Q: Which surface of the target does this binder cover?

A: The target is a Rhodobacterales protein containing an aromatic-ring-hydroxylating dioxygenase alpha subunit C-terminal domain. The binder, a 68-residue minibinder with three strands and a helix, covers its N-terminal segment, a helical patch and nearby strands and loops. All structures and outcomes here are computed predictions, and real binding may differ.

Q: The target's sequence is: MLVNSDALFPYPIEPGTRIVPEVTMRFPYRWWLNSELRLTADPEVRAAAFDLICISQDEDPPGTLPTNEEMLARMSGFTLDEWLRLMRRDPSPLHGWELANCGARGIRHYHPVCLRIAQEALSGDATP

The starting binder's is: DELASYEIYIAPNPPLYGNPADPDLIQVVARMRSESGRKPYEHSIVVKKDFSEEETEKAVLKRFEELQ

Computed backbone of the complex, before any changes:
Amino acid sequence: MLVNSDALFPYPIEPGTRIVPEVTMRFPYRWWLNSELRLTADPEVRAAAFDLICISQDEDPPGTLPTNEEMLARMSGFTLDEWLRLMRRDPSPLHGWELANCGARGIRHYHPVCLRIAQEALSGDATP
Amino acid sequence: DELASYEIYIAPNPPLYGNPADPDLIQVVARMRSESGRKPYEHSIVVKKDFSEEETEKAVLKRFEELQ
């Protein structure tokens, strides 16, 4: 059965919203240090996951990632085969990411922590 | 490991990195679950919007096999 994307979590940042380059993100380091992913993942998986957190902040909408595997591989700096091998690990680089309806940007991955980081950056809570 | 279930979500085809969206296509995202209970695997394809539900499901399963 095919399900319309309206059934997915409605991502709360509007498409076309960008975090200005002057804003640095407030990284929740205590969350990261205590996360299952950081504590248990292979080092290569952990490195890819951290890069993807950062990459997501420069995406449209901020805090999201695409669903296409070739795009994810390219963004993270891997060949497709290397990326797929990492995705078979447990945890994988996308541990904690879920699907969201991003309006005109389509269905994308989002992570609740990346969403919070992006929202803080957009609200002016982040300090240079 | 055997495919246990999948969910298929559809949306209008979105723009891709500055390129305008082809309005004759749709985005298709599948969440695949194995019998082992591993974390769900998601993948996406783009198909013509006039594909039947059966044609869309076949394309999803074909892509899943390609990614194995």

Each mutant builds on the best binder so far, the incumbent. What comes of glutamate in place of Gln27 and valine in place of Glu53?

A: A large predicted loss. Gln27, on the second strand, lies against target Ile107 and hydrogen-bonds to its backbone; glutamate, lacking the amide donor, does neither. In the helix, valine still touches target Leu2 but drops the bond to Met1. Binder Ile10 also loses its backbone pairing with the target. Either mutation could be responsible.

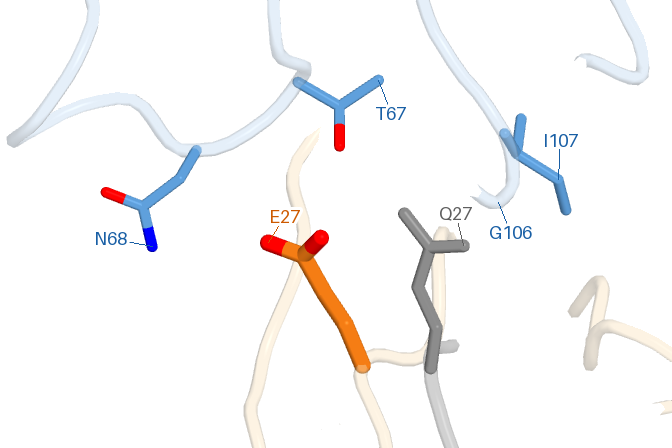
Glutamate in place of Gln27 near target Thr67, Asn68 and Ile107, with the old side chain gray, the new one orange and target residues blue. Only one of the repeated predictions is pictured each time, with dashes for its possible hydrogen bonds; the discussion ignores those that don't recur across predictions.

Q: And valine in place of Ile10, with histidine in place of Leu67?

A: The modelled interface deteriorates. Valine keeps the first strand paired with target Val3 and Ser5, though one bond to Ser5 goes. Histidine, at the helix's end, retains leucine's contacts with target Leu84 and Arg88. Such small differences don't clearly explain the result.

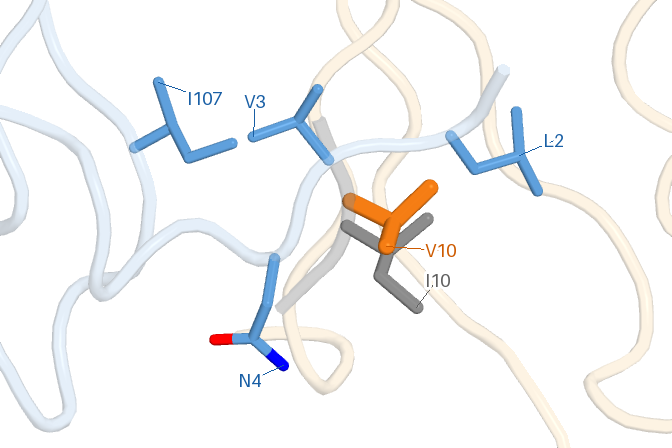
Valine in place of Ile10, beside target Leu2, Val3 and Asn4.

Q: What about tryptophan in place of Glu53 and leucine in place of Glu57?

A: This mutant is expected to be a much weaker binder. Of these helix residues, Glu53 contacts target Met1 and Leu2, while Glu57 only grazes Met1. Two hydrophobic replacements may suit that edge poorly, but the mutant has no reliable modelled placement to show why.

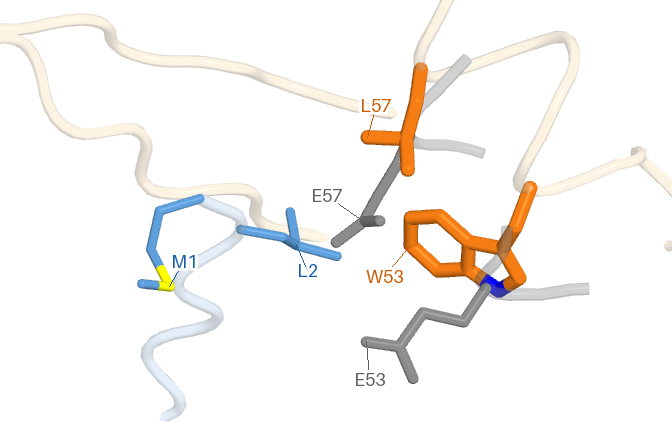
Tryptophan and leucine in place of Glu53 and Glu57, by target Met1 and Leu2.

Q: Alanine in place of Pro15, and aspartate in place of Lys39?

A: The modelled interface improves, making this the incumbent. Both sit in loops. Alanine preserves proline's backbone bond to target Arg105. Lysine lay against target His95 and bonded to Leu94's backbone; aspartate stays against His95 and hydrogen-bonds to it and Ser92. A short acceptor seems to fit despite target Asp90's like charge nearby, although alanine may contribute too.

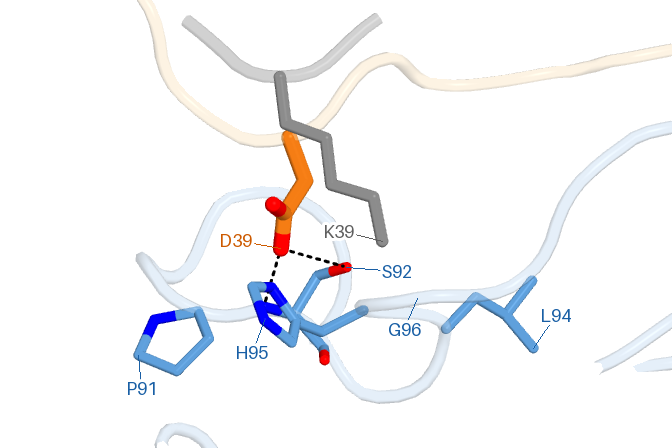
Aspartate in place of Lys39, among target Ser92, Leu94 and His95.

Q: How does arginine in place of Tyr9 fare, with methionine in place of Arg38?

A: The predicted loss is large, and the binder can't be placed with confidence. Tyr9, on the first strand, nestles among target Val3, Leu8 and Leu99, a hydrophobic patch likely to disfavor a charge. Loop residue Arg38 rests on target Arg88 and Asp90, so its replacement may also matter.

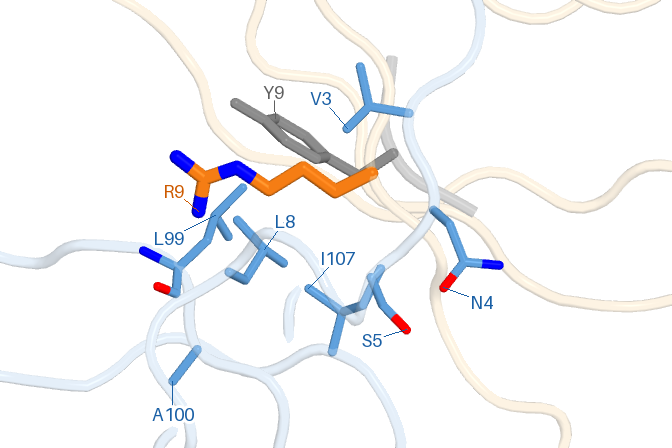
Arginine in place of Tyr9, overlaid on the incumbent's pose, near target Val3, Leu8 and Leu99.

Q: What does leucine in place of Tyr41 do?

A: The modelled interface holds about level, so the incumbent stays. On the third strand, tyrosine only brushes target Met87. Leucine packs against it, a natural hydrophobic match that brings no evident advantage.

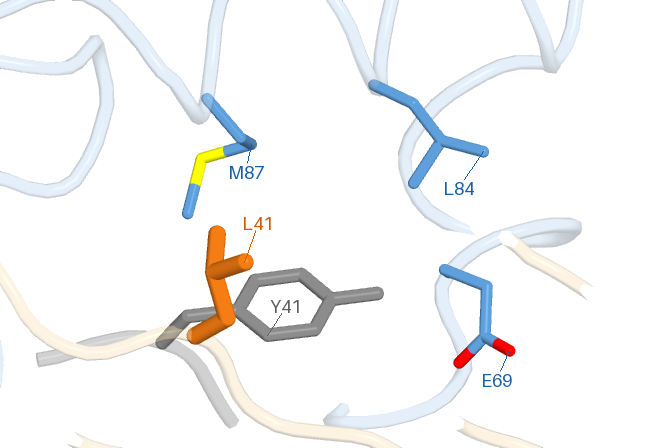
Leucine in place of Tyr41, with target Glu69, Leu84 and Met87.

Q: And phenylalanine in place of Gln27, with methionine in place of Arg38?

A: A far weaker binder is expected, with no dependable bound arrangement. Phenylalanine cannot supply glutamine's hydrogen bond to target Ile107, and methionine removes a positive charge beside target Asp90. Both are plausible causes.

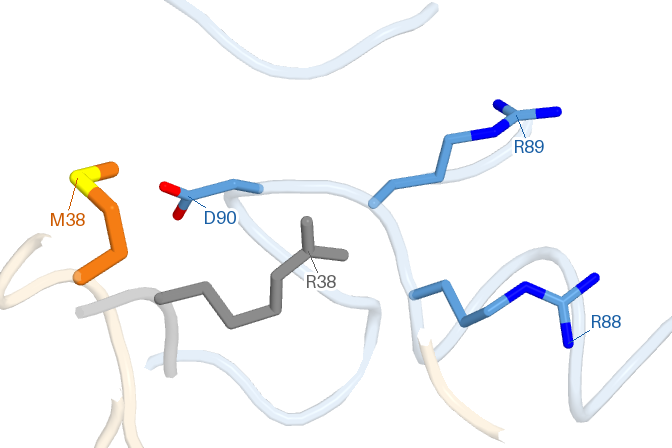
Methionine in place of Arg38, beside target Arg88, Arg89 and Asp90.

Q: Aspartate in place of Tyr17?

A: Predicted binding is essentially unchanged, and tyrosine is retained. Its ring reaches from a loop to target Met71, whereas the shorter aspartate finds no lasting partner. That contact appears dispensable in this incumbent.

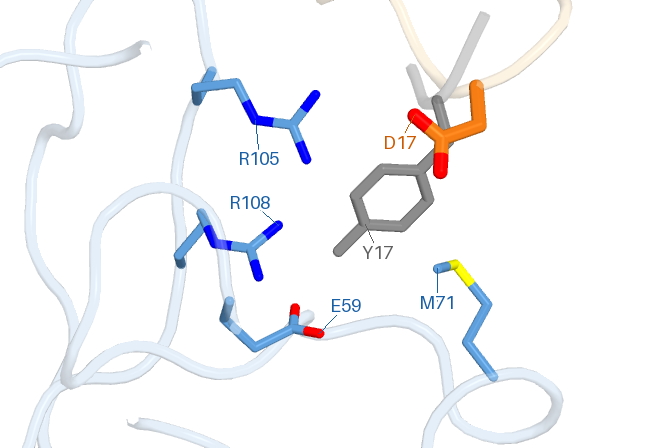
Aspartate in place of Tyr17, with target Glu59, Met71, Arg105 and Arg108.

Q: What follows from glutamine in place of Arg31 and lysine in place of Asp39?

A: A predicted loss. On the second strand, position 31 trades a salt bridge with target Glu98 for contact with Leu99. Lysine still touches target His95 but lacks aspartate's bonds to it and Ser92. That fits a preference for aspartate, though the missing salt bridge could also be the cause.

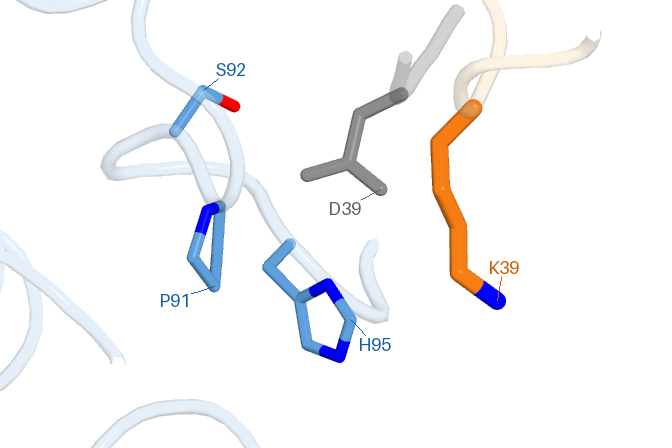
Lysine in place of Asp39, near target Pro91, Ser92 and His95.

Q: How about leucine in place of Ile10 and methionine in place of Arg38?

A: The modelled interface deteriorates sharply. Leucine maintains the backbone pairing but loses isoleucine's contact with target Leu2, perhaps because it branches differently. Methionine still lies against target Arg88 and Asp90, without arginine's charge. All three mutants carrying it so far fare badly, but each has a second mutation.

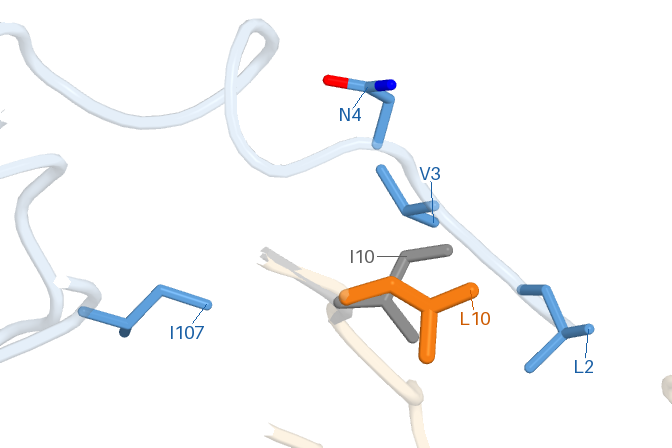
Leucine in place of Ile10, beside target Leu2, Val3 and Ile107.

Q: Leucine in place of Ala15?

A: There is no appreciable predicted gain or loss, and alanine stays. The loop keeps its bond to target Arg105 and adds one to Ala104. Both use the binder's backbone, which may be why the larger side chain matters little.

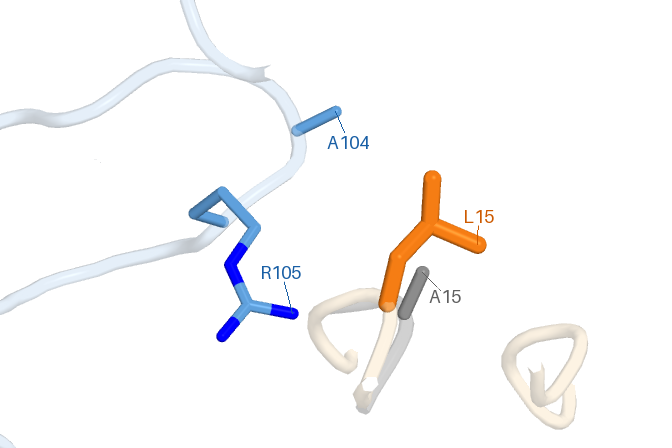
Leucine in place of Ala15, by target Ala104 and Arg105.

Q: And lysine in place of Gln68?

A: The mutant is expected to bind about as well as the incumbent and isn't kept. The binder's last residue only skims target Arg88 in either form, so the added charge probably has little to act on.

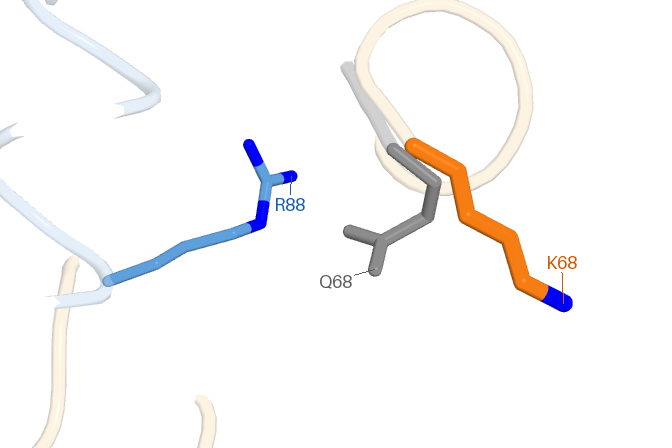
Lysine in place of Gln68, near target Arg88.

Q: What happens with tyrosine in place of Arg38 and glutamate in place of Asp39?

A: It is expected to be a weaker binder. Tyrosine gives up arginine's contacts with target Arg88 and Asp90. Glutamate keeps the bond to target His95 but loses those to Ser92, suggesting that length matters as well as charge. The two effects can't be separated.

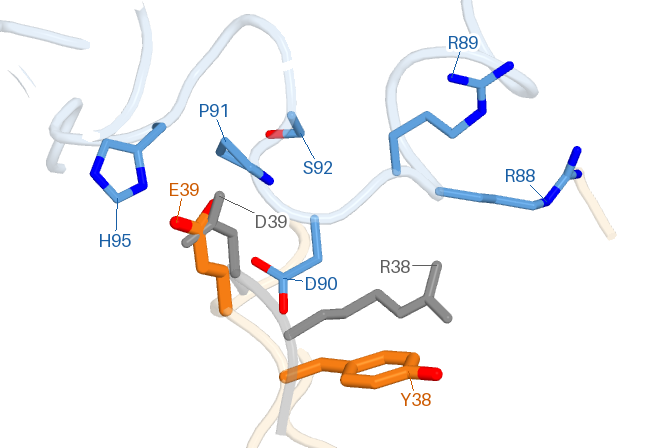
Tyrosine and glutamate in place of Arg38 and Asp39, along target Arg88, Asp90, Ser92 and His95.

Q: Valine in place of Glu42?

A: This brings a predicted gain and becomes the incumbent. Glutamate, on the third strand, touched target Leu99 and His109 and hydrogen-bonded to the latter. Valine forfeits that bond but packs against both, plus target Thr67. A compact, strand-favoring hydrophobic residue probably suits this partly nonpolar spot better than a carboxylate.

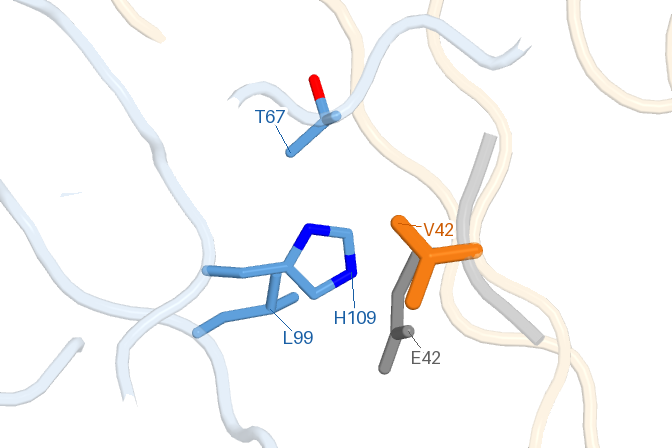
Valine in place of Glu42, among target Thr67, Leu99 and His109.

Q: What about phenylalanine in place of both Tyr9 and His43?

A: The modelled interface improves, and both are carried forward. Phe9 keeps tyrosine's contacts with target Val3, Leu8 and Leu99, while Phe43, on the third strand, lies against target Glu69 as histidine did. Binder Tyr41 shifts from target Arg88 to bond with Glu69, and binder Tyr17 reaches target Glu59, though Val42 leaves target Thr67. Shedding a hydroxyl in a hydrophobic patch may help, but neither mutation can be credited alone.

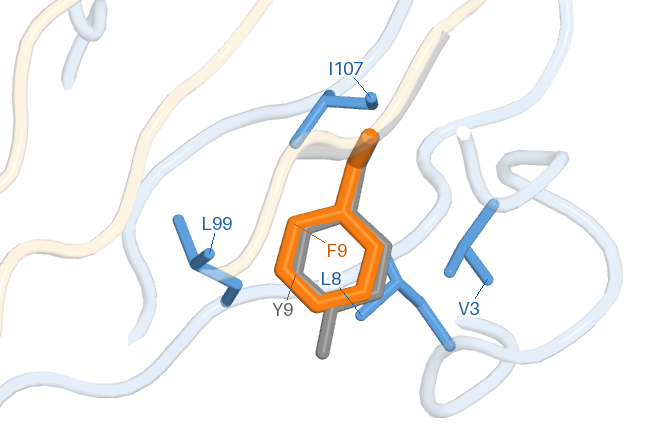
Phenylalanine in place of Tyr9, among target Val3, Leu8, Leu99 and Ile107.

Q: Proline in place of Ala15, with valine in place of Leu67?

A: The pair gives a predicted loss. Position 15 hardly meets the target either way. The shorter valine keeps target Leu84 and Arg88 as partners but no longer reaches Glu69, and along the helix, binder Arg63 loses its salt bridge with target Glu70. The helix may be seated less well, though proline could share the blame.

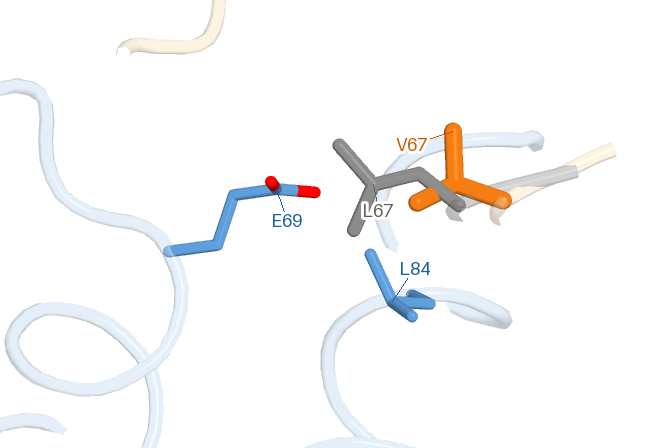
Valine in place of Leu67, with target Glu69 and Leu84.

Q: And arginine in place of Ile8, with leucine in place of Gln68?

A: The modelled interface deteriorates greatly. Arginine preserves the first strand's contacts with target Leu2 and Val3 and adds Met1, but brings charge among hydrophobic neighbors. Position 68 loses its backbone bond to target Arg88, and binder Ser44 loses bonds to the backbone of target Thr67 and Asn68. These changes may only partly explain so large a drop.

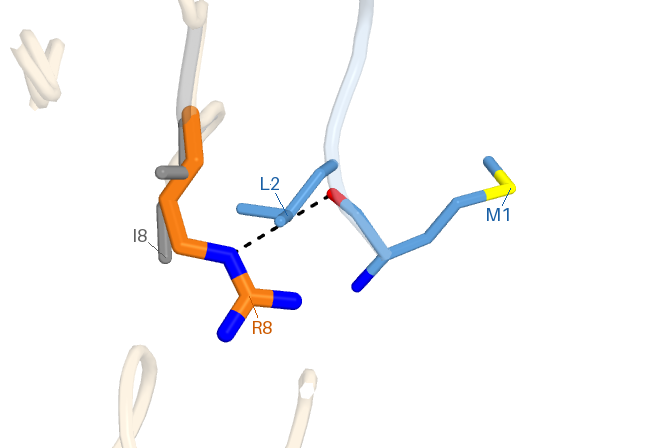
Arginine in place of Ile8, beside target Met1 and Leu2.

Q: What comes of valine in place of Ile10 and leucine in place of Ile26?

A: Predicted binding stays much the same, as does the incumbent. Valine, branched like isoleucine, keeps the contact with target Leu2 and the pairing with Val3 and Ser5. Position 26, on the second strand, has no consistent target contact before or after. This tolerance hints that histidine at 67 was the costlier mutation in the earlier Val10 mutant.

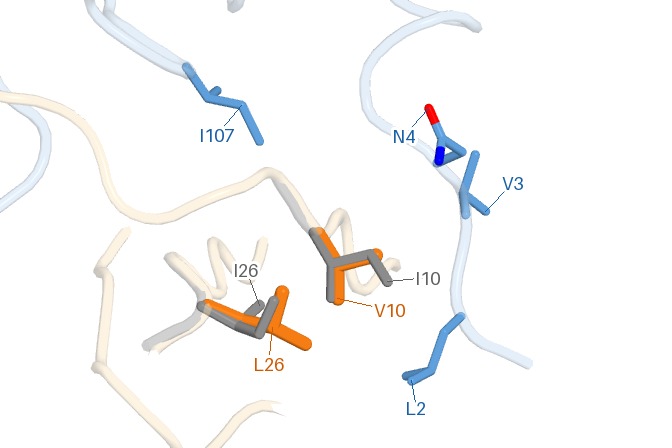
Valine and leucine in place of Ile10 and Ile26, with target Leu2, Val3 and Ile107.

Q: Which design is best overall?

A: The one with phenylalanine in place of Tyr9 and His43, alanine in place of Pro15, aspartate in place of Lys39 and valine in place of Glu42. It is expected to be a much stronger binder than the start, and its interface is confidently predicted.

Its sequence is: DELASYEIFIAPNPALYGNPADPDLIQVVARMRSESGRDPYVFSIVVKKDFSEEETEKAVLKRFEELQ

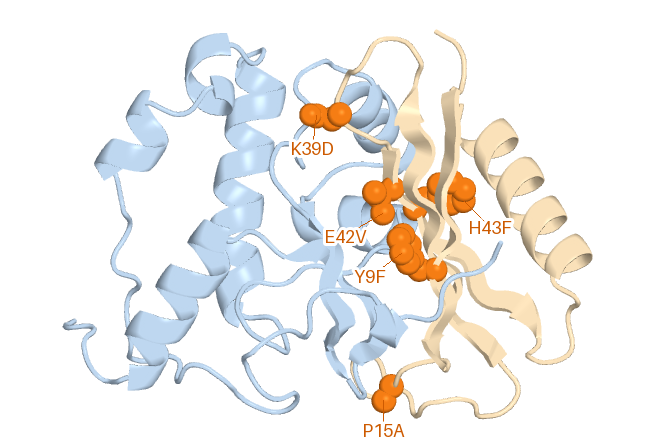
The final complex, with the target pale blue, the binder pale orange and side chains that differ from the start as orange spheres.

Q: So what does this target want from a binder?

A: The predictions favor a hydrophobic first strand paired with the target's N-terminal backbone: isoleucine at 8, phenylalanine at 9, and isoleucine or valine at 10. On the third strand they favor valine at 42, the only gain traced to a single mutation, alongside Phe43 against target Glu69 and Ser44 bonding to target Thr67 and Asn68.

The favored polar contacts are binder Gln27 with target Ile107's backbone, binder Arg38 beside target Asp90, and a short acceptor, binder Asp39, at target His95. In the helix, Glu53, Arg63 and Leu67 meet the target's N-terminus, Glu70 and Leu84 respectively. Positions 15, 17, 41 and 68 each tolerate the lone mutation tried.

What to avoid is less certain, since every predicted loss involves two mutations. The predictions lean against positive charge at 8 or 9, leucine at 10, longer side chains at 39, hydrophobic residues at 53, and replacing Gln27, Arg38 or Leu67.